# Side-chain replacements in a minibinder against a DUF3846 domain protein

The target was a DUF3846 domain-containing protein from Eubacteriales: MKTIKITADNLLSVIDINLNDYREVQKALDCDFFESVKTEKMFRYFGEPMMIFVDESGLIKGLPVNAVGSVLYGTPEHGYPICGDIIFAVPVREYTEAPDDVEKMKAKMLKDFDFLMEVQE

The starting design was a 63-residue minibinder: MRISEMTEEELKEEIEEAEKEKEEVYYENGFYSDVEVSDKAKMKYEGLIFYKMALEQELLFRQ

A model of the two together, with the target as the first chain:
Amino acid sequence: MKTIKITADNLLSVIDINLNDYREVQKALDCDFFESVKTEKMFRYFGEPMMIFVDESGLIKGLPVNAVGSVLYGTPEHGYPICGDIIFAVPVREYTEAPDDVEKMKAKMLKDFDFLMEVQE
Amino acid sequence: MRISEMTEEELKEEIEEAEKEKEEVYYENGFYSDVEVSDKAKMKYEGLIFYKMALEQELLFRQ
Repeated sequence: MKTIKITADNLLSVIDINLNDYREVQKALDCDFFESVKTEKMFRYFGEPMMIFVDESGLIKGLPVNAVGSVLYGTPEHGYPICGDIIFAVPVREYTEAPDDVEKMKAKMLKDFDFLMEVQE
Repeated sequence: MRISEMTEEELKEEIEEAEKEKEEVYYENGFYSDVEVSDKAKMKYEGLIFYKMALEQELLFRQ
């Protein structure tokens, strides 16, 4: 399945990953443990249920701030920035799915964050 | 240019540019007033804050 990864270095890429295999997510984030984060702001931004996977210890490890993740999370309302790389995923009951239209989602984010984002070609 | 690929001088220049752009967004969109600011402007302002933070973090890390 395909989704979007955004590095803390502001590089957007489309990745092929099994979002239901935690080992693949750990490898893609280069972490021991990851957490899922879902906020009302992300729902409003995407117009559909959306969450991010991120290193659960990223802040304590001193990983770089993820500007896109912190904006979408709503850090001013929730206290702490998102740190490290992020992967988008769709929560569906007891499963995780990929976004339905990755290219539409990519285009939206590249337009809205054009002042800071790079794309892997 | 990716943050990791910037030289120390490029980081300093980009920090200055990010601060300048952040201030421009603030004043051009009336953040100082009671006028309602658009979601687009708020998102850009917040994005520049966190982008500048990431640049400063990288510069500090290299020292």

The site combined helical target residues, including Lys41, Tyr45, Ala67, Ser70 and Val71, with loop residues around Asp9, Val65, Thr75 and Phe115. The binder's N-terminal loop lay against target Asp9, while its second helix supplied most of the other contacts. The structures and binding effects described here, however plausible, were all computed and not measured.

Each design was built from, and compared with, the best one so far, called the parent.

## I3S and E46V

Carrying I3S and E46V, the binder was predicted to interact with the target far more weakly than the parent did. In the parent, the backbone of loop residue Ile3 hydrogen-bonded to target Asp9, and Glu46, on the second helix, formed a salt bridge with target Lys41. The variant had no reliable bound pose. Serine can keep a backbone bond but valine cannot pair with lysine, so the lost charge was a plausible cause, though neither replacement was tested alone. Both were dropped.

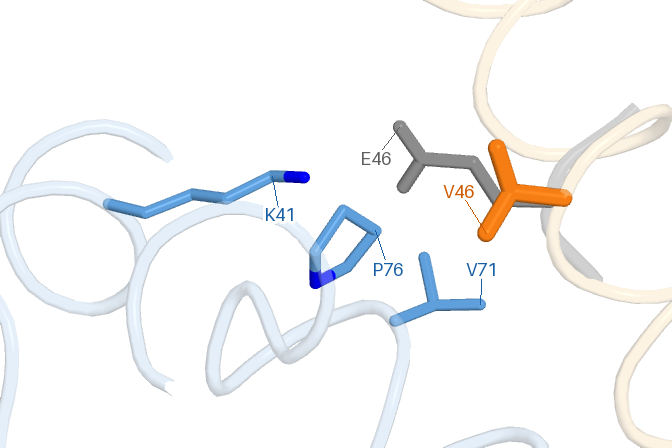
E46V beside target Lys41, Val71 and Pro76, with the old side chain gray, the new one orange and target residues blue. In every panel, a dashed line is a polar contact in that particular model; the text follows the consensus of the predictions, so the two can differ.

## S4T and E9Q

The predicted change in binding for S4T with E9Q was a decrease. Binder Ser4 had hydrogen-bonded to target Asp9 through its backbone and side chain; threonine kept those bonds and added packing against the same residue. Binder position 9, on the first helix, had no persistent target contact as glutamate or glutamine. The contacts did not explain the decline, and the parent was kept.

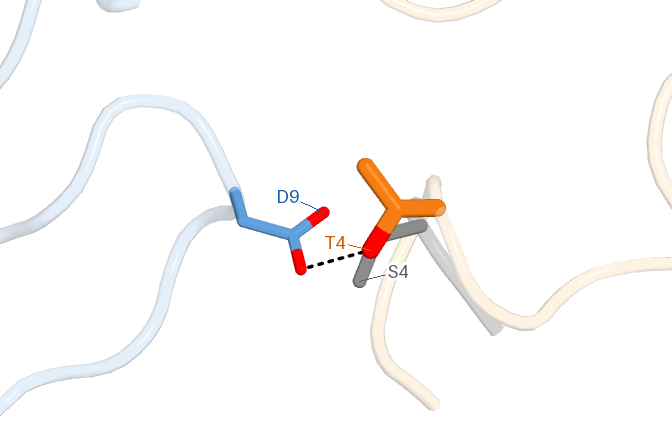
S4T beside target Asp9.

## D39Q

In the D39Q variant, the modelled interaction was greatly weakened. Asp39, on the binder's second helix, had made no lasting contact with the target, yet with glutamine there the binder could not be placed with confidence. Aspartate near the start of a helix can stabilize it, and its charge might also have favored nearby target Lys41, but both ideas were conjecture. Asp39 stayed.

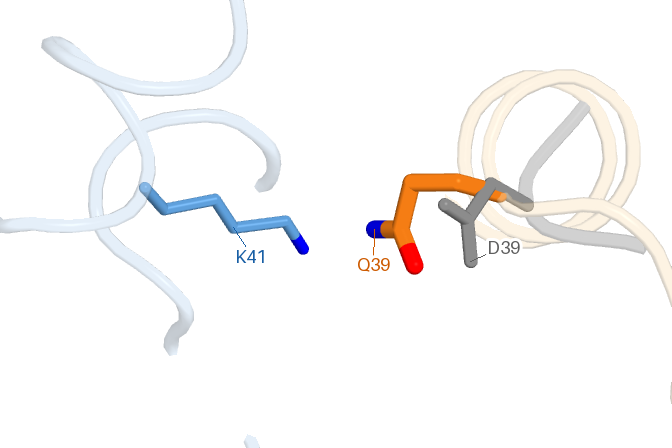
D39Q near target Lys41.

## A54V

A54V on the binder sent predicted binding far below the parent's. Ala54, on the second helix, had only grazed target Val65, and the valine variant gave no dependable pose. Valine is bulkier and less suited to helices, so the light contact may have marked a tight fit with no room to fill. The replacement was discarded.

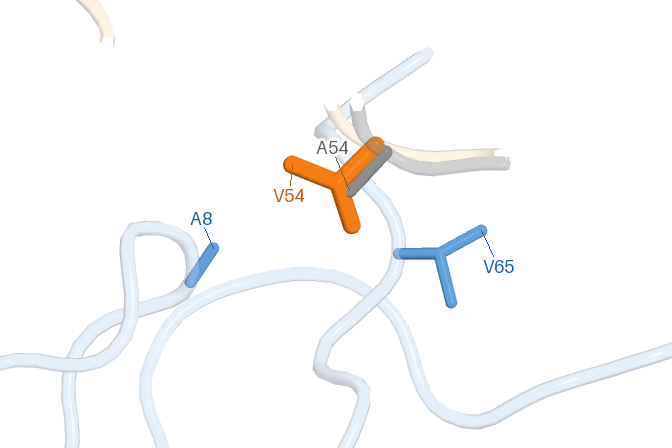
A54V with target Ala8 and Val65.

## S4G and F50H

S4G and F50H together sharply weakened predicted binding. Binder Ser4 had hydrogen-bonded to target Asp9, while Phe50, on the second helix, had rested on target Val65, Ala67, Ser70, Val71 and Thr75. No convincing complex emerged. Glycine removed a hydroxyl and probably loosened the loop, and histidine brought a smaller, more polar ring to a largely nonpolar patch. This design could not separate the two effects and was set aside.

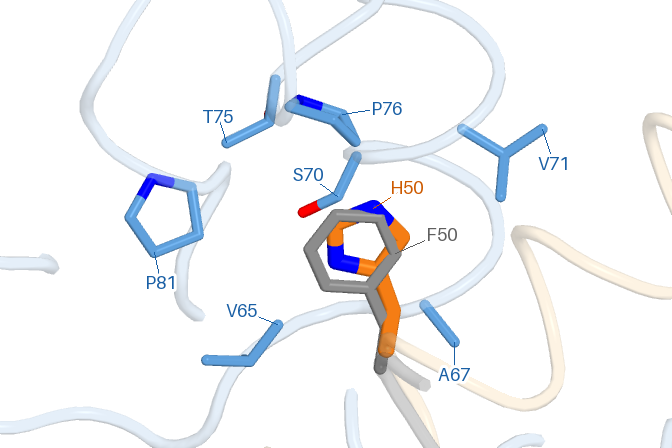
F50H among target Val65, Ala67, Ser70, Val71, Thr75, Pro76 and Pro81.

## F50Y

Carrying F50Y, the binder formed a predicted interaction about as strong as the parent's. Tyrosine kept the phenylalanine's packing partners, reached target Pro81 and hydrogen-bonded to the backbone of target Thr75. The cost of taking its hydroxyl out of water may have offset the new bond. With no clear gain, the parent remained.

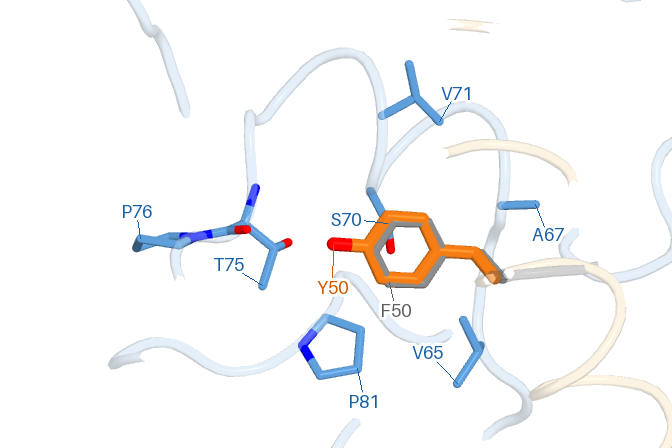
F50Y among target Val65, Ala67, Ser70, Val71, Thr75, Pro76 and Pro81.

## E46D and F50I

For E46D with F50I, the computed change in binding was a large decrease. Binder Glu46 had paired with target Lys41 and Phe50 had covered the patch around target Val71, but the variant lacked a trustworthy pose. Aspartate keeps the charge with less reach, and isoleucine is nonpolar without offering a flat ring. Either change of shape could have been responsible, and neither was kept.

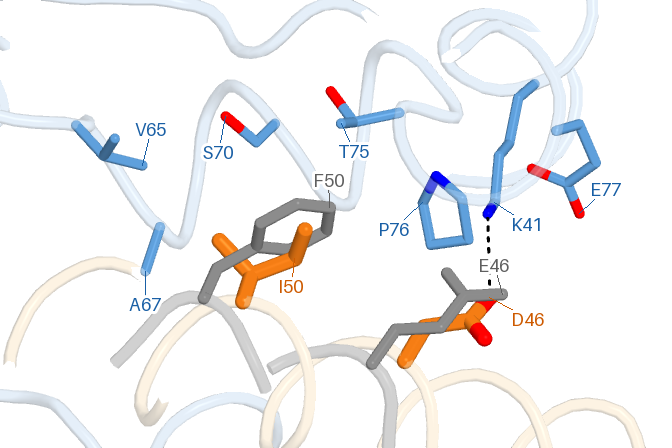
F50I and E46D with target Lys41, Val65, Ala67, Ser70, Thr75, Pro76 and Glu77.

## Y51W and Q57V

In the variant with Y51W and Q57V, the predicted interaction was much weakened. On the binder's second helix, Tyr51 had lain against target Leu116, and Gln57 had hydrogen-bonded to the backbone of target Leu63 and Val65 while touching Pro64. The variant's placement was uncertain. Valine cannot supply those side-chain bonds and tryptophan may have crowded the interface, but their shares of the loss were unknown. The parent stood.

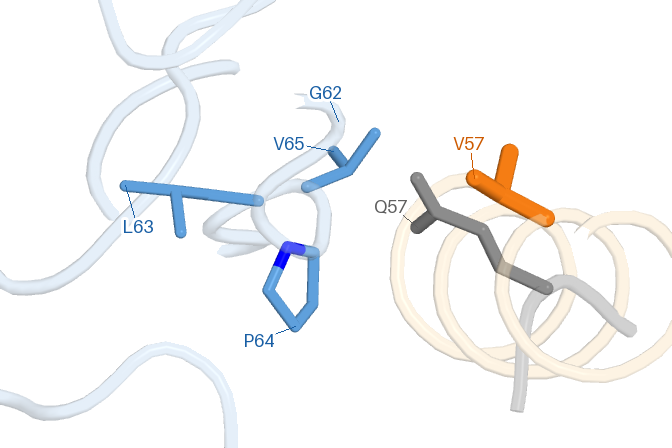
Q57V beside target Gly62, Leu63, Pro64 and Val65.

## E46D and L48V

With E46D and L48V on the binder, predicted binding was far down against the parent. Binder Glu46 had reached target Lys41, and Leu48, on the same helix, had leaned on target Phe115. No reliable pose was found with both shortened. This second setback involving Asp46 hinted that the salt bridge needed glutamate's length, although aspartate was never tried alone. The pair was dropped.

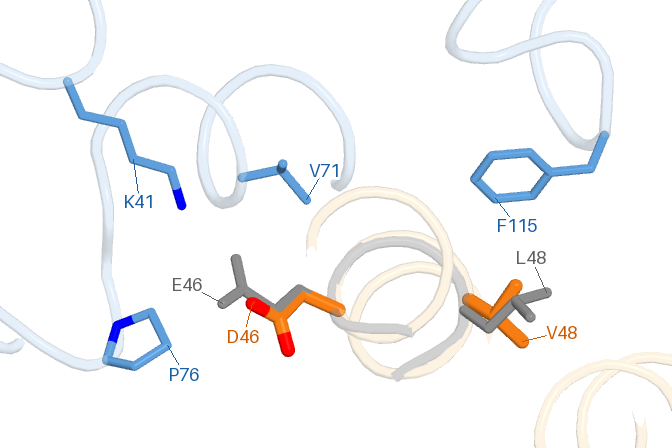
E46D and L48V with target Lys41, Val71, Pro76 and Phe115.

## M43I

M43I strengthened predicted binding to the target. On the second helix, isoleucine packed against the same target residues as methionine had: Tyr45, Val71, Asp112 and Phe113. Binder Glu46 also gained contact with target Val71. A stiffer, branched side chain may have fitted this partly aromatic pocket more snugly, with less flexibility to lose on binding. This design became the parent.

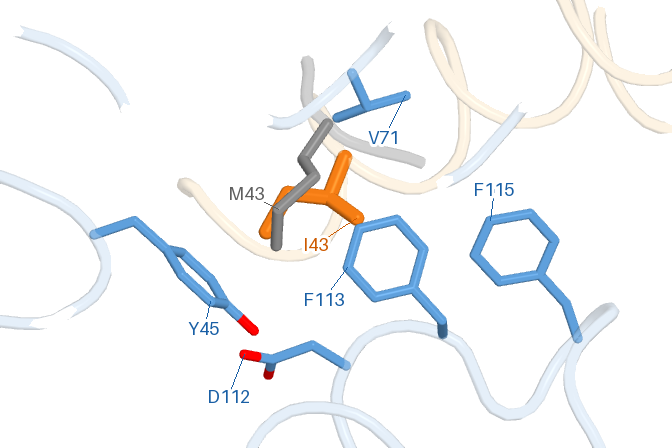
M43I among target Tyr45, Val71, Asp112, Phe113 and Phe115.

## F50E and Y51E

Carrying F50E and Y51E, the binder had a far weaker predicted interaction than its parent. In that parent, binder Phe50 covered its earlier patch plus target Pro81, while Tyr51 only brushed target Asn10 and Ala67. The variant could not be positioned reliably. Exchanging neighboring rings for negative charges probably sacrificed packing and made the surface costly to bury. Both replacements were discarded.

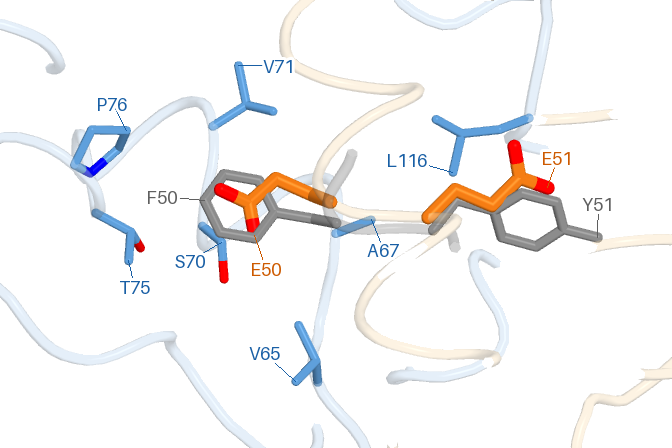
F50E and Y51E with target Val65, Ala67, Ser70, Val71, Thr75, Pro76 and Leu116.

## F50H

The predicted effect of F50H alone was a large decrease in binding. Histidine still touched target Ala67 and Ser70 but lost the phenylalanine's contacts with Val65, Val71, Thr75 and Pro81. Aromatic character alone was apparently insufficient: the patch seemed to need a larger, less polar ring. The parent was unchanged.

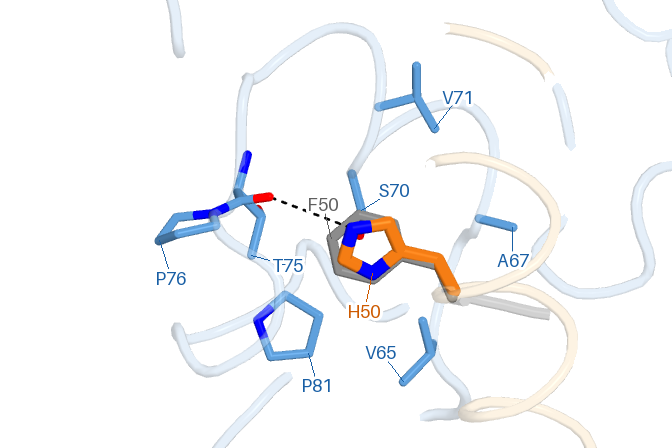
F50H on the Ile43 parent, with target Val65, Ala67, Ser70, Val71, Thr75, Pro76 and Pro81.

## K42I and F50Y

In the variant with K42I and F50Y, the modelled interaction was strengthened. Binder position 42, on the second helix, had no sustained target contact before or after. Tyr50 kept most of the phenylalanine's packing, traded packing on target Thr75 for a hydrogen bond to its backbone, and reached target Pro76. Binder Glu46 and Ile49 also gained contact with that proline.

A closer fit to this target loop could have explained the gain. However, F50Y alone had been about neutral on the earlier parent and K42I was never isolated, so neither could take the credit. Both were carried forward in the new parent.

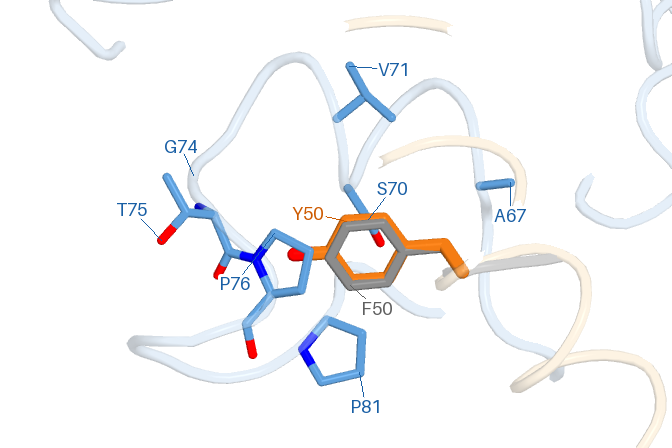
F50Y with target Ala67, Ser70, Val71, Gly74, Thr75, Pro76 and Pro81.

## G47Y

G47Y on the binder left predicted binding far below the parent's. Gly47, on the second helix, had lightly touched target Ala67, Val71, Phe115 and Leu116, and tyrosine gave no credible bound arrangement. Lacking a side chain, glycine probably let the helix approach closely where a ring would collide with the target. Gly47 was retained.

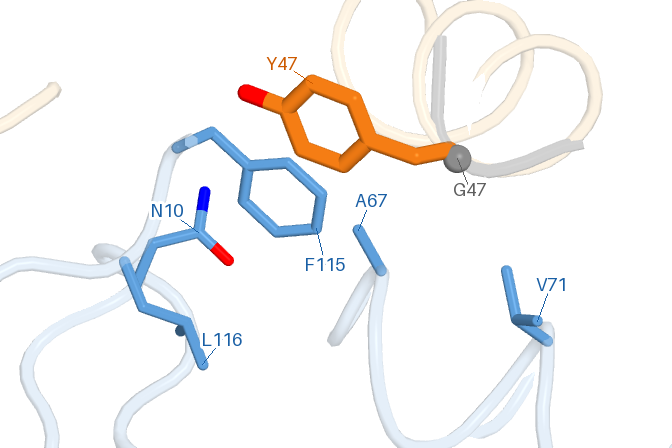
G47Y among target Asn10, Ala67, Val71, Phe115 and Leu116.

## E5K and Y50H

E5K and Y50H greatly weakened computed binding. Binder loop position 5 made no regular target contact with either charge. His50 touched target Ala67 and Ser70 and hydrogen-bonded to Thr75, but lost the tyrosine's packing on Val65, Val71, Pro76 and Pro81. Binder Glu46 and Ile49 also lost contact with target Pro76. Given the result for F50H alone, histidine was the likelier cause, suggesting that a hydrogen bond could not replace broad packing. Neither replacement was kept.

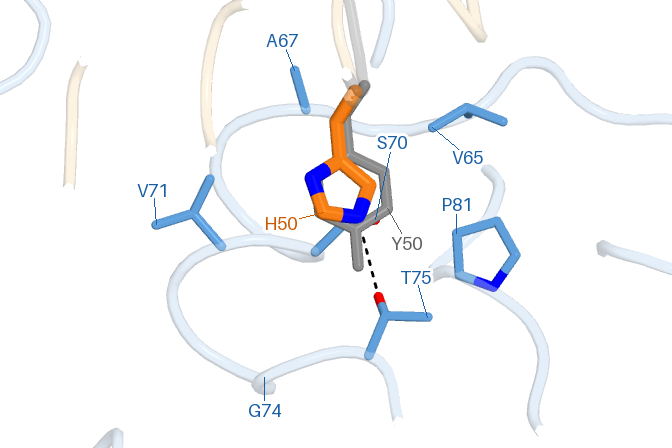
Y50H with target Val65, Ala67, Ser70, Val71, Gly74, Thr75 and Pro81.

## G47H

Carrying G47H, the binder was expected to hold the target far more weakly than the parent. The glycine's glancing contacts with target Ala67, Val71, Phe115 and Leu116 gave way to an unresolved pose. Histidine and tyrosine differ in size and polarity yet fared alike here, which pointed to a lack of space. The parent was kept.

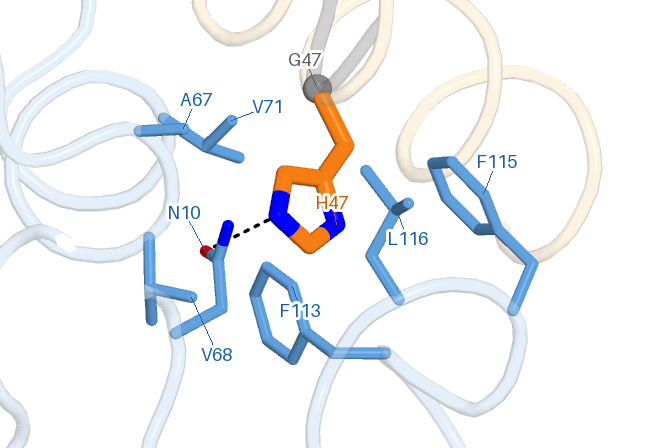
G47H among target Asn10, Ala67, Val68, Val71, Phe113, Phe115 and Leu116.

## L48H

For L48H, the prediction showed essentially no change in binding. Histidine lay against target Phe115, as leucine had. A ring can pack against phenylalanine, and this position may have been exposed enough to tolerate polarity. The replacement offered no clear advantage and was not adopted.

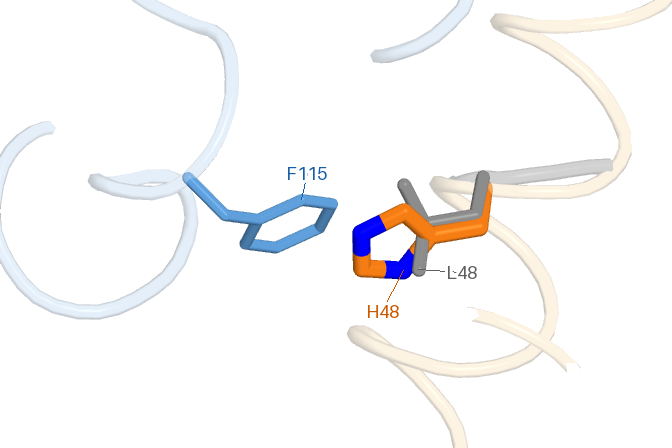
L48H beside target Phe115.

## The final design and what the target favors

The best design combined K42I, M43I and F50Y. Its predicted binding was far better than the starting design's, and its interface was modelled with confidence.

Final sequence: MRISEMTEEELKEEIEEAEKEKEEVYYENGFYSDVEVSDKAIIKYEGLIYYKMALEQELLFRQ

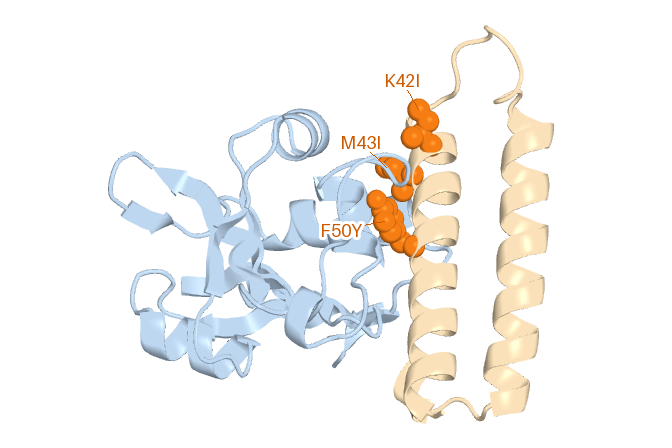
The whole final complex, with the target pale blue, the binder pale orange and the side chains that differ from the start as orange spheres.

The predictions favored a closely fitted second helix. Binder position 50 needed a broad aromatic ring over target Val65, Ala67, Ser70, Val71 and Pro81. Phenylalanine and tyrosine both served, with tyrosine also bonding to the Thr75 backbone. Position 43 preferred isoleucine to methionine against target Tyr45, Asp112 and Phe113, and position 48 accepted leucine or histidine against target Phe115. Binder Ile42 accompanied a gain without a steady contact of its own.

Polar contacts surrounded this packing: binder Ile3 and Ser4 with target Asp9, binder Glu46 with target Lys41, and binder Gln57 with the target backbone at Leu63 and Val65. The predictions favored keeping these residues, although they were only ever replaced alongside others.

The clearest things to avoid were histidine at binder position 50, rings in place of Gly47, valine in place of Ala54 and glutamine in place of Asp39. Those last three positions made little or no contact, so a sparse contact was no sign that a residue could be freely replaced.